Designing a minibinder against a bacterial DUF503 domain-containing protein

An exposed beta sheet gives a helical binder little to grip. On this bacterial DUF503 domain-containing protein, the site is made mostly of strands rich in valine, isoleucine and alanine, so a binder must cover small nonpolar side chains while accommodating the polar groups around them.

Target sequence: MNVGVLILILQIPGCSSLKEKRGRLKPLLSRLQKEFKLSAAEVDDHDIWGRTVVACALVSNNAQHTQSALQKVANWVEREWRDMQLEDAQIEII

The starting minibinder, 66 residues long: MSRSERRREFRRRKRELLERIRRRIDESGDPEVERIEREEGPEAVYNRFKTQEEAAELVREWWALR

A model of the two together, with the target as the first chain:
């Protein structure tokens, strides 16, 4: 039993304060948690207005299945979450 | 702390997380657990019982180590 992790590196265009960043970030985290039943949180770039690093996590015992599932999440974020721009997505089994 | 010590500490925290989730499953008395485990696998049960905060803590620690 391991943990599958998706790292999303996102740009936040036009963001001009940490308060605005939190306001844009909270709906994303909530949607990832609700839609995909993932744990999701910001893990880096907390003090940077225009950029965030978000991690999604799930418990895993099948690396290929988990990799496929997390890739679908990354694809959904890129196509559906137009409030931000996906710079990079990384998937790891830890 | 050395790289190998950090990796050992991370593996320990991962085991502790999975053990906490297992304990929560066992204490829940949820009648659906056996059916979900049989039909979807044991990881589906763990994911139903994990919390946002505990999973996020583990991932932040992993991120800091890479």
């Amino acid at each position: 039993m391991n943990v599958g992790v998706l790292i999303l590196i996102l740009q936040i265009p036009g963001c001009s304060s940490l308060k605005e960043k939190r306001g844009r970030l909270k709906p994303l985290l909530s949607r990832l948690q609700k839609e995909f039943k993932l744990s999701a949180a910001e893990v880096d770039d907390h003090d940077i207005w225009g950029r965030t690093v978000v991690a999604c996590a799930l418990v895993s015992n099948n690396a290929q299945h988990t990799q496929s599932a997390l890739q679908k999440v990354a694809n959904w974020v890129e196509r559906e979450w137009r409030d931000m721009q996906l710079e990079d997505a990384q998937i790891e089994i830890i | 702390m050395s790289r190998s010590e950090r990796r050992r500490e991370f593996r320990r925290r991962k085991r502790e997380l999975l053990e906490r989730i297992r304990r929560r499953i066992d204490e829940s008395g949820d009648p659906e657990v056996e059916r979900i485990e049989r039909e979807e696998g044991p990881e589906a049960v763990y994911n139903r019982f994990k919390t946002q905060e505990e999973a996020a803590e583990l991932v932040r620690e992993w991120w800091a180590l890479r």

All structures and outcomes described here were predicted by computation, and none was measured. Each candidate carried one or more swaps in the binder and was compared with the running best from which it was made.

The first candidate, E43L, replaced a helix 3 glutamate that lay against target V59, S60 and N61. The swap was expected to reduce affinity and was dropped. Leucine kept only the contact with target S60, suggesting that this polar strand end suited an acidic group better than a hydrocarbon.

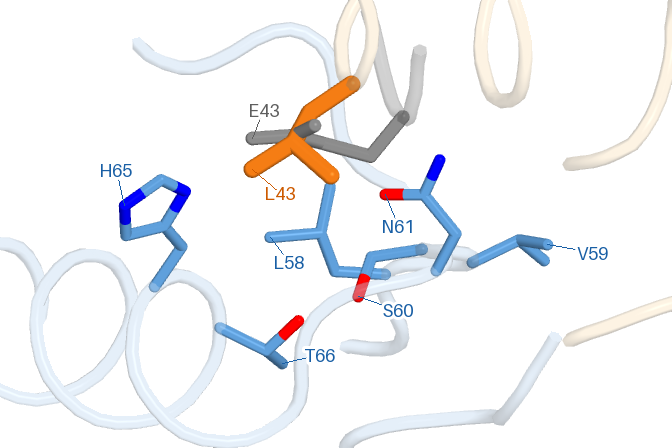
E43L near target V59, S60 and N61, with the old binder overlaid on the new pose, the old side chain gray, the new one orange and target residues blue. The close-ups each come from a single predicted structure, whose polar contacts are dashed; the discussion ignores those that don't recur across predictions.

E43D shortened the same glutamate by one carbon. This brought a predicted gain and became the running best. Aspartate only grazed target V59, S60 and N61 in this structure, so the contacts did not explain the gain, though a shorter acid may have been easier to accommodate.

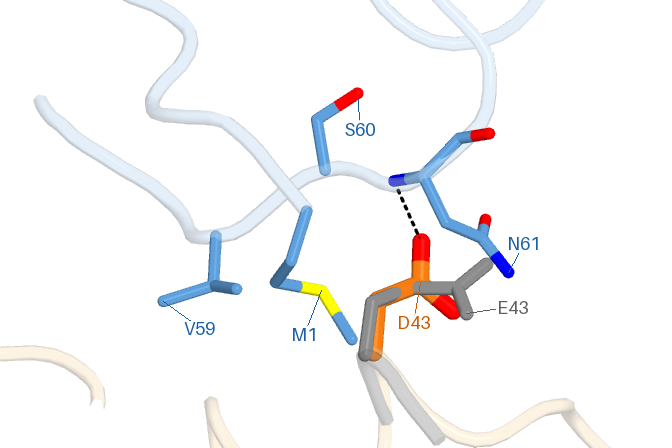
E43D beside target M1, V59, S60 and N61.

K50F, L58F and W62H came together. The loop lysine had touched target S39, while in helix 4 the leucine had brushed target V3 and the tryptophan had covered target V5, I7, E92 and I94. The combination was computed to be favorable, and all three swaps were carried forward. F50 settled on target A57, L58 and V59, F58 reached target V3 and I94, and H62 hydrogen-bonded to target E92 while touching I94. Better nonpolar coverage probably helped, but no single swap could be credited.

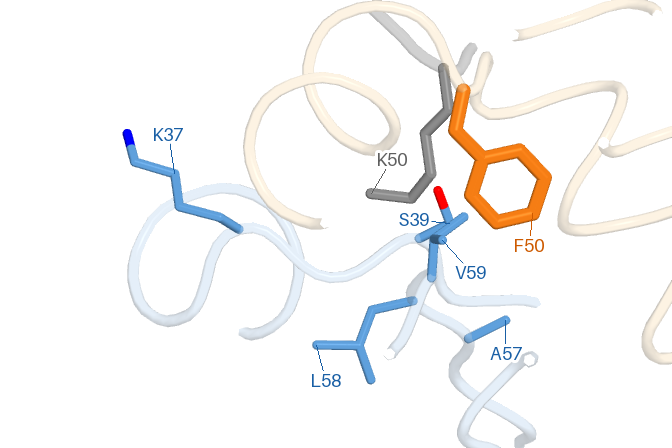
K50F among target K37, S39, A57, L58 and V59.

Q52E put a charge on a helix 4 residue that hydrogen-bonded to target Q33 and S39. Predicted affinity was about the same, and glutamine stayed. Glutamate made little contact with either partner, so those bonds appeared dispensable or were somehow compensated.

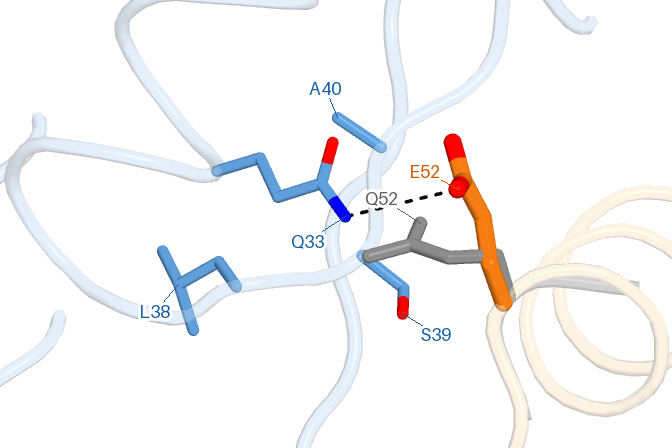
Q52E facing target Q33, L38, S39 and A40.

In helix 1, I21M replaced an isoleucine that scarcely reached target V59. It was computed to be neutral and was not kept. Methionine did rest against that valine, but the contact may only have offset the cost of ordering a flexible side chain.

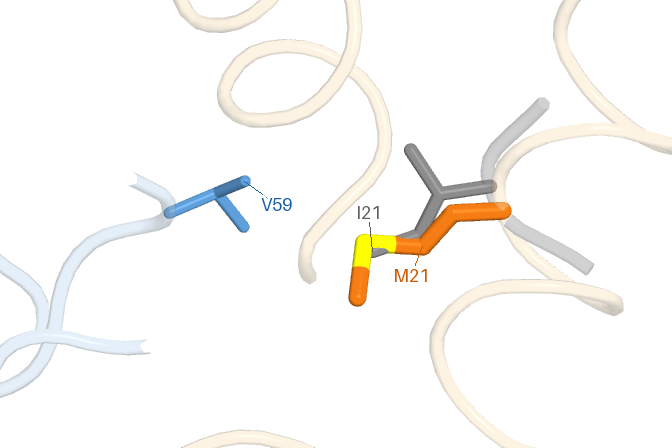
I21M next to target V59.

The next candidate combined Y46H, F50I and R60A. The tyrosine had lain on target M1 and V59, the phenylalanine on target A57, L58 and V59, and the arginine on target V43. With no clear predicted gain or loss, the running best stood. H46 kept its contacts and added a hydrogen bond to target N61, I50 touched only target V59, and A60 nearly left target V43. Gains and losses may have cancelled.

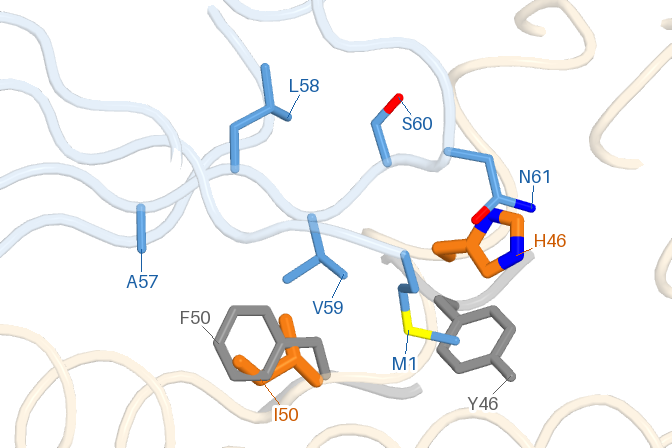
Y46H and F50I with target M1 and the stretch from A57 to N61.

R60V changed only the helix 4 arginine lying against target V43. Affinity was expected to hold steady, and the swap was set aside. Valine hardly touched that residue, implying that the arginine's contact contributed little.

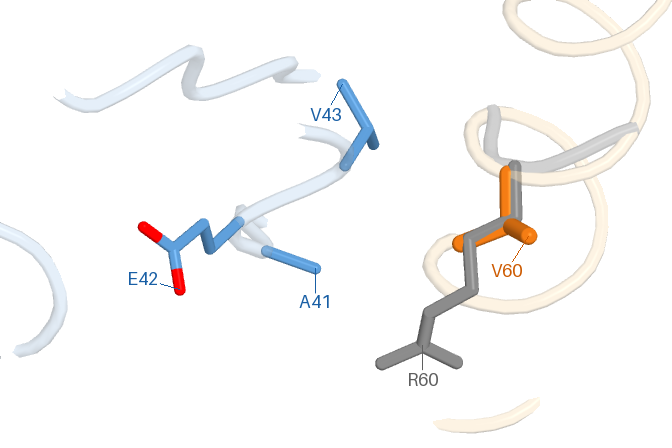
R60V near target A41, E42 and V43.

F50R, Q52Y and H62A altered the ring on target A57 to V59, the amide bonded to target Q33 and S39, and the histidine bonded to target E92. A large predicted loss ruled the candidate out. It could not be placed reliably on the target, so its contacts were unknown and no one swap could be blamed.

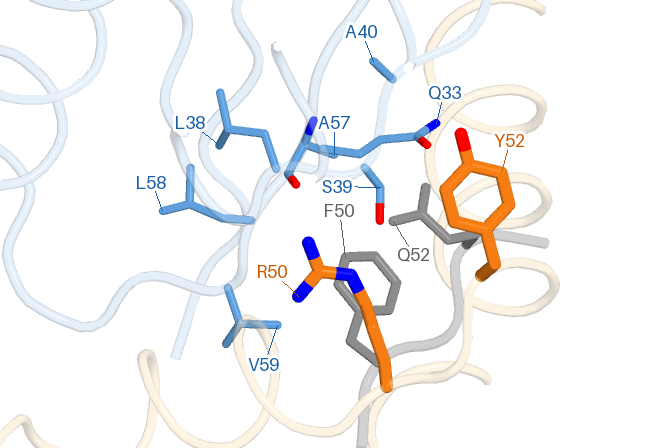
F50R and Q52Y overlaid on the earlier design's pose, near target Q33, S39 and A57 to V59.

W63M replaced a helix 4 tryptophan that spanned target I7, V43, D44 and V53 and hydrogen-bonded to that aspartate. Computed affinity hardly moved, and tryptophan was retained. Methionine touched only target I7, and the contacts did not explain this tolerance.

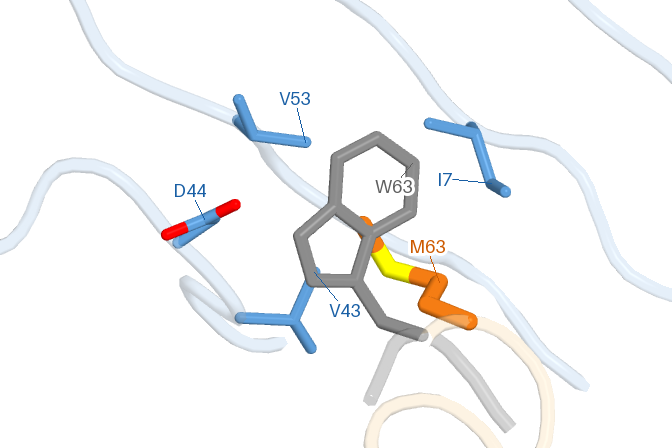
W63M with target I7, V43, D44 and V53.

D43Y, A56F and H62Y followed. In the running best, the aspartate now lay along target V59 to N61 and bonded to the N61 backbone, the alanine skimmed target A41, and the histidine met target E92 and I94. The trio was computed to be strongly unfavorable and was discarded. Y43 lost the backbone bond, F56 pressed on target A41, and Y62 added target V5, while binder F50 lost target A57 and L58. The combined bulk may have shifted the binder.

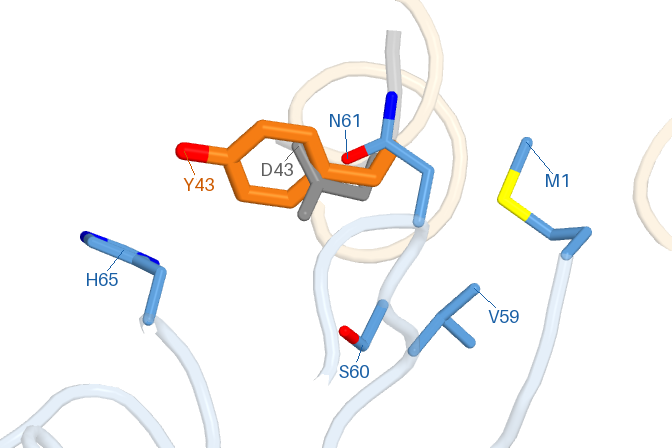
D43Y near target M1, V59, S60, N61 and H65.

F50H changed only the loop phenylalanine covering target A57, L58 and V59. It was expected to reduce affinity sharply and was rejected. Histidine left that patch and hydrogen-bonded to target S39, the original lysine's neighbor. A polar contact apparently could not replace nonpolar burial here, consistent with isoleucine being tolerated in an earlier combination.

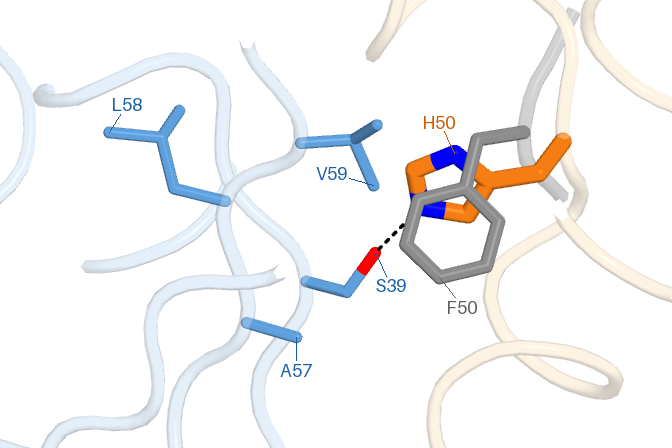
F50H beside target S39, A57, L58 and V59.

N47D made an acid of the helix 3 asparagine that touched target L58 and V59 and bonded to the latter's backbone. The result was a predicted loss, so asparagine stayed. Aspartate kept those contacts, although binder L18 lost target V59. Holding a charge against nonpolar surface was a likely cost.

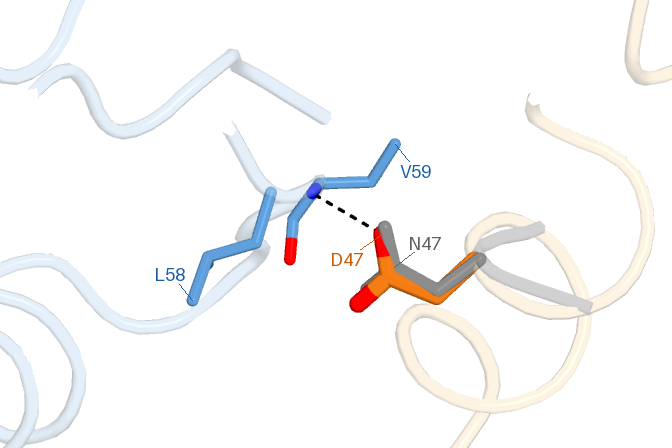
N47D alongside target L58 and V59.

Y46R exchanged the helix 3 ring resting on target M1 and V59. This was computed to be very unfavorable and went no further. Arginine kept both partners and added target N61, but helix 1 lost contacts with target N2, V59 and I94. Since histidine had been tolerated in combination, a flat, neutral ring may have seated the binder better than a flexible cation.

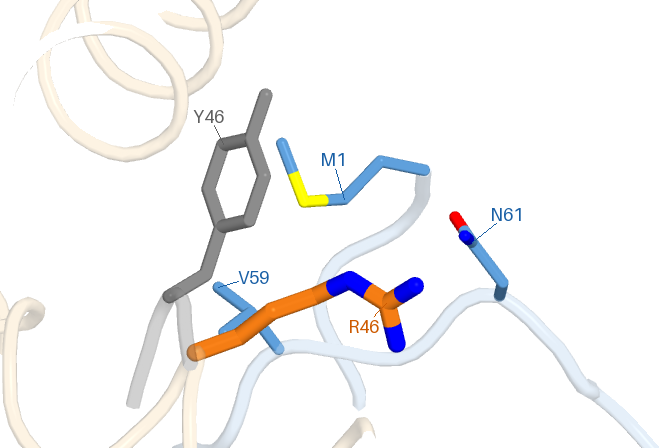
Y46R near target M1, V59 and N61.

Q52S shortened the glutamine bonded to target Q33 and S39. The swap was expected to reduce affinity and was not adopted. Serine fell almost out of reach of both. Glutamate had lost the same bonds without penalty, so side-chain length may have mattered, though the contacts did not distinguish the two.

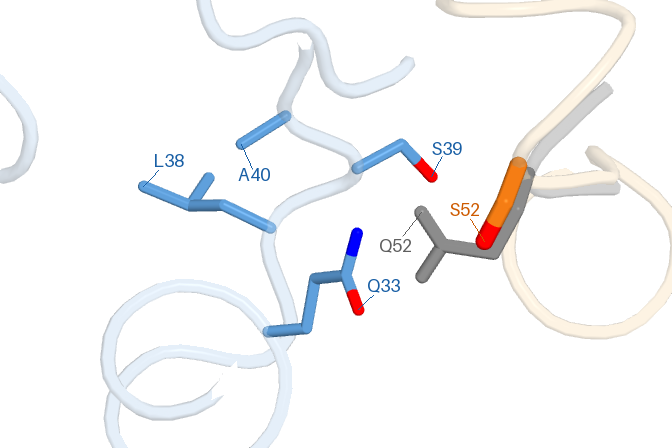
Q52S facing target Q33, L38, S39 and A40.

K14Y replaced a helix 1 lysine that hydrogen-bonded to target N2 and the backbone of target I94. The predicted loss was large, and lysine remained. Tyrosine bonded to the backbones of target V3 and I94, but binder L18 lost target V59, binder F50 lost target L58, and binder R66 lost its salt bridge to target E92. Fitting the ring seemingly disturbed the wider interface.

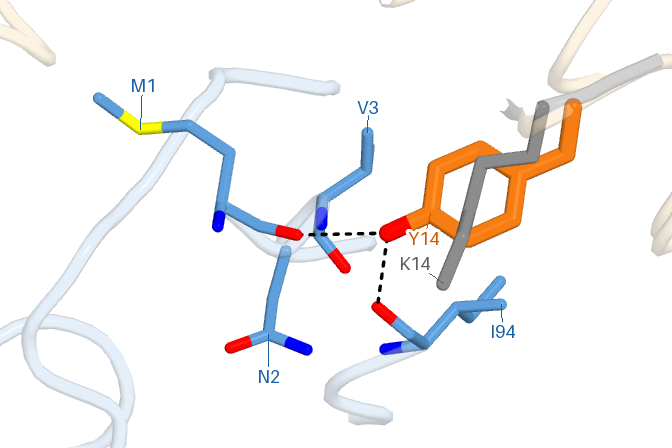
K14Y among target M1, N2, V3 and I94.

F10L trimmed a helix 1 phenylalanine that leaned on target I94. It was expected to enhance affinity and joined the running best. Leucine kept that contact, binder R6 and R7 formed salt bridges with target E92, and R7 also bonded to the backbone of target I93. The smaller side chain may have let the arginines approach, outweighing losses that included the bond from binder K14 to target N2.

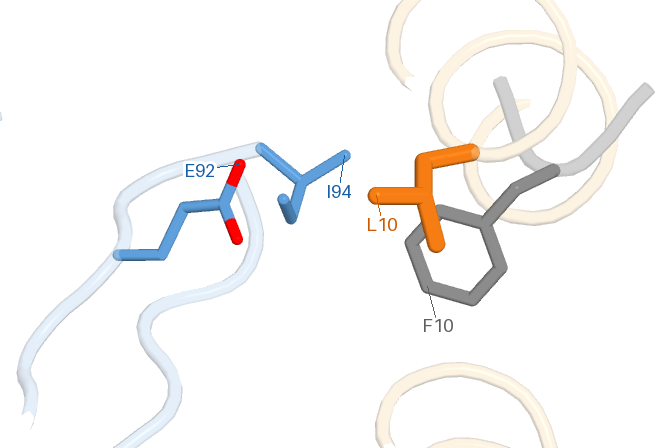
F10L near target E92 and I94, with the old binder overlaid on the new pose.

N47Y enlarged the asparagine that lay against target V59 and bonded to its backbone. A steep predicted loss left the running best unchanged. Tyrosine gave up that bond and lay on target K37 and L38 instead, probably because it was too large for the original spot.

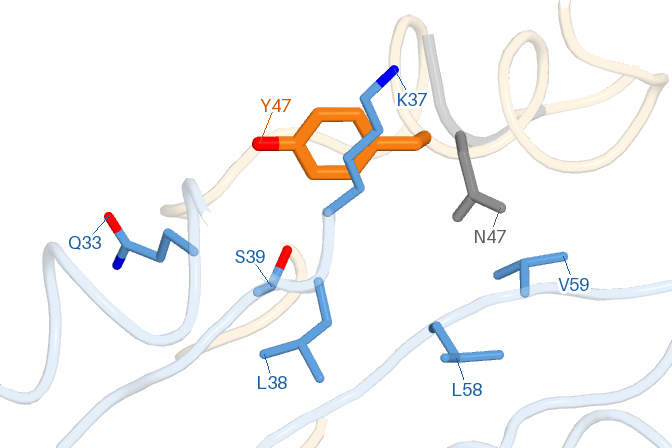
N47Y with target Q33, K37, L38, S39, L58 and V59.

The best design overall carried F10L, E43D, K50F, L58F and W62H. It showed a large predicted gain over the start, and its interface was modelled with confidence.

Final sequence: MSRSERRRELRRRKRELLERIRRRIDESGDPEVERIEREEGPDAVYNRFFTQEEAAEFVREHWALR

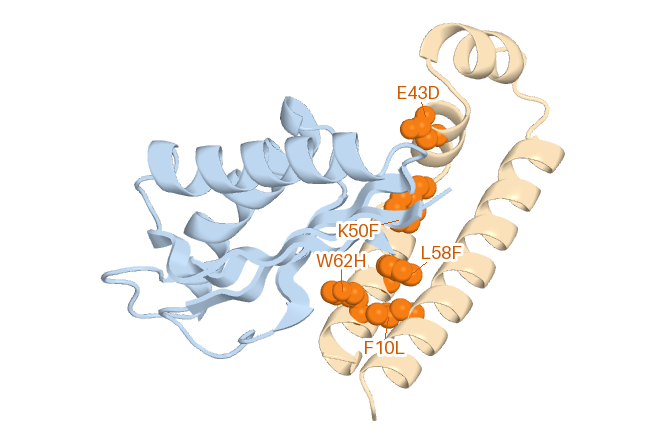
The final complex, with the target pale blue, the binder pale orange and the side chains that differ from the start as orange spheres.

The predictions favored a binder that surrounded target V59 and its neighbors with a nonpolar side chain at position 50, a neutral ring at 46, a small amide bonding to the backbone at 47 and a short acid at 43. In helix 1 they favored leucine at 10 and lysine at 14 against target I94, with arginines reaching target E92. In helix 4, binder F58 covered target V3 and V5 and binder H62 bonded to target E92, though those swaps gained only as a group with K50F. Position 52 accepted glutamine or glutamate, and positions 21, 60 and 63 tolerated the swaps tried.

The predictions disfavored histidine at binder position 50, arginine at 46, an acid or a bulky ring at 47, leucine at 43, serine at 52 and tyrosine at 14. Several of these made new hydrogen bonds and still lost predicted affinity, so the computed preference seemed to be for polar contacts that left the nonpolar cover of the sheet intact.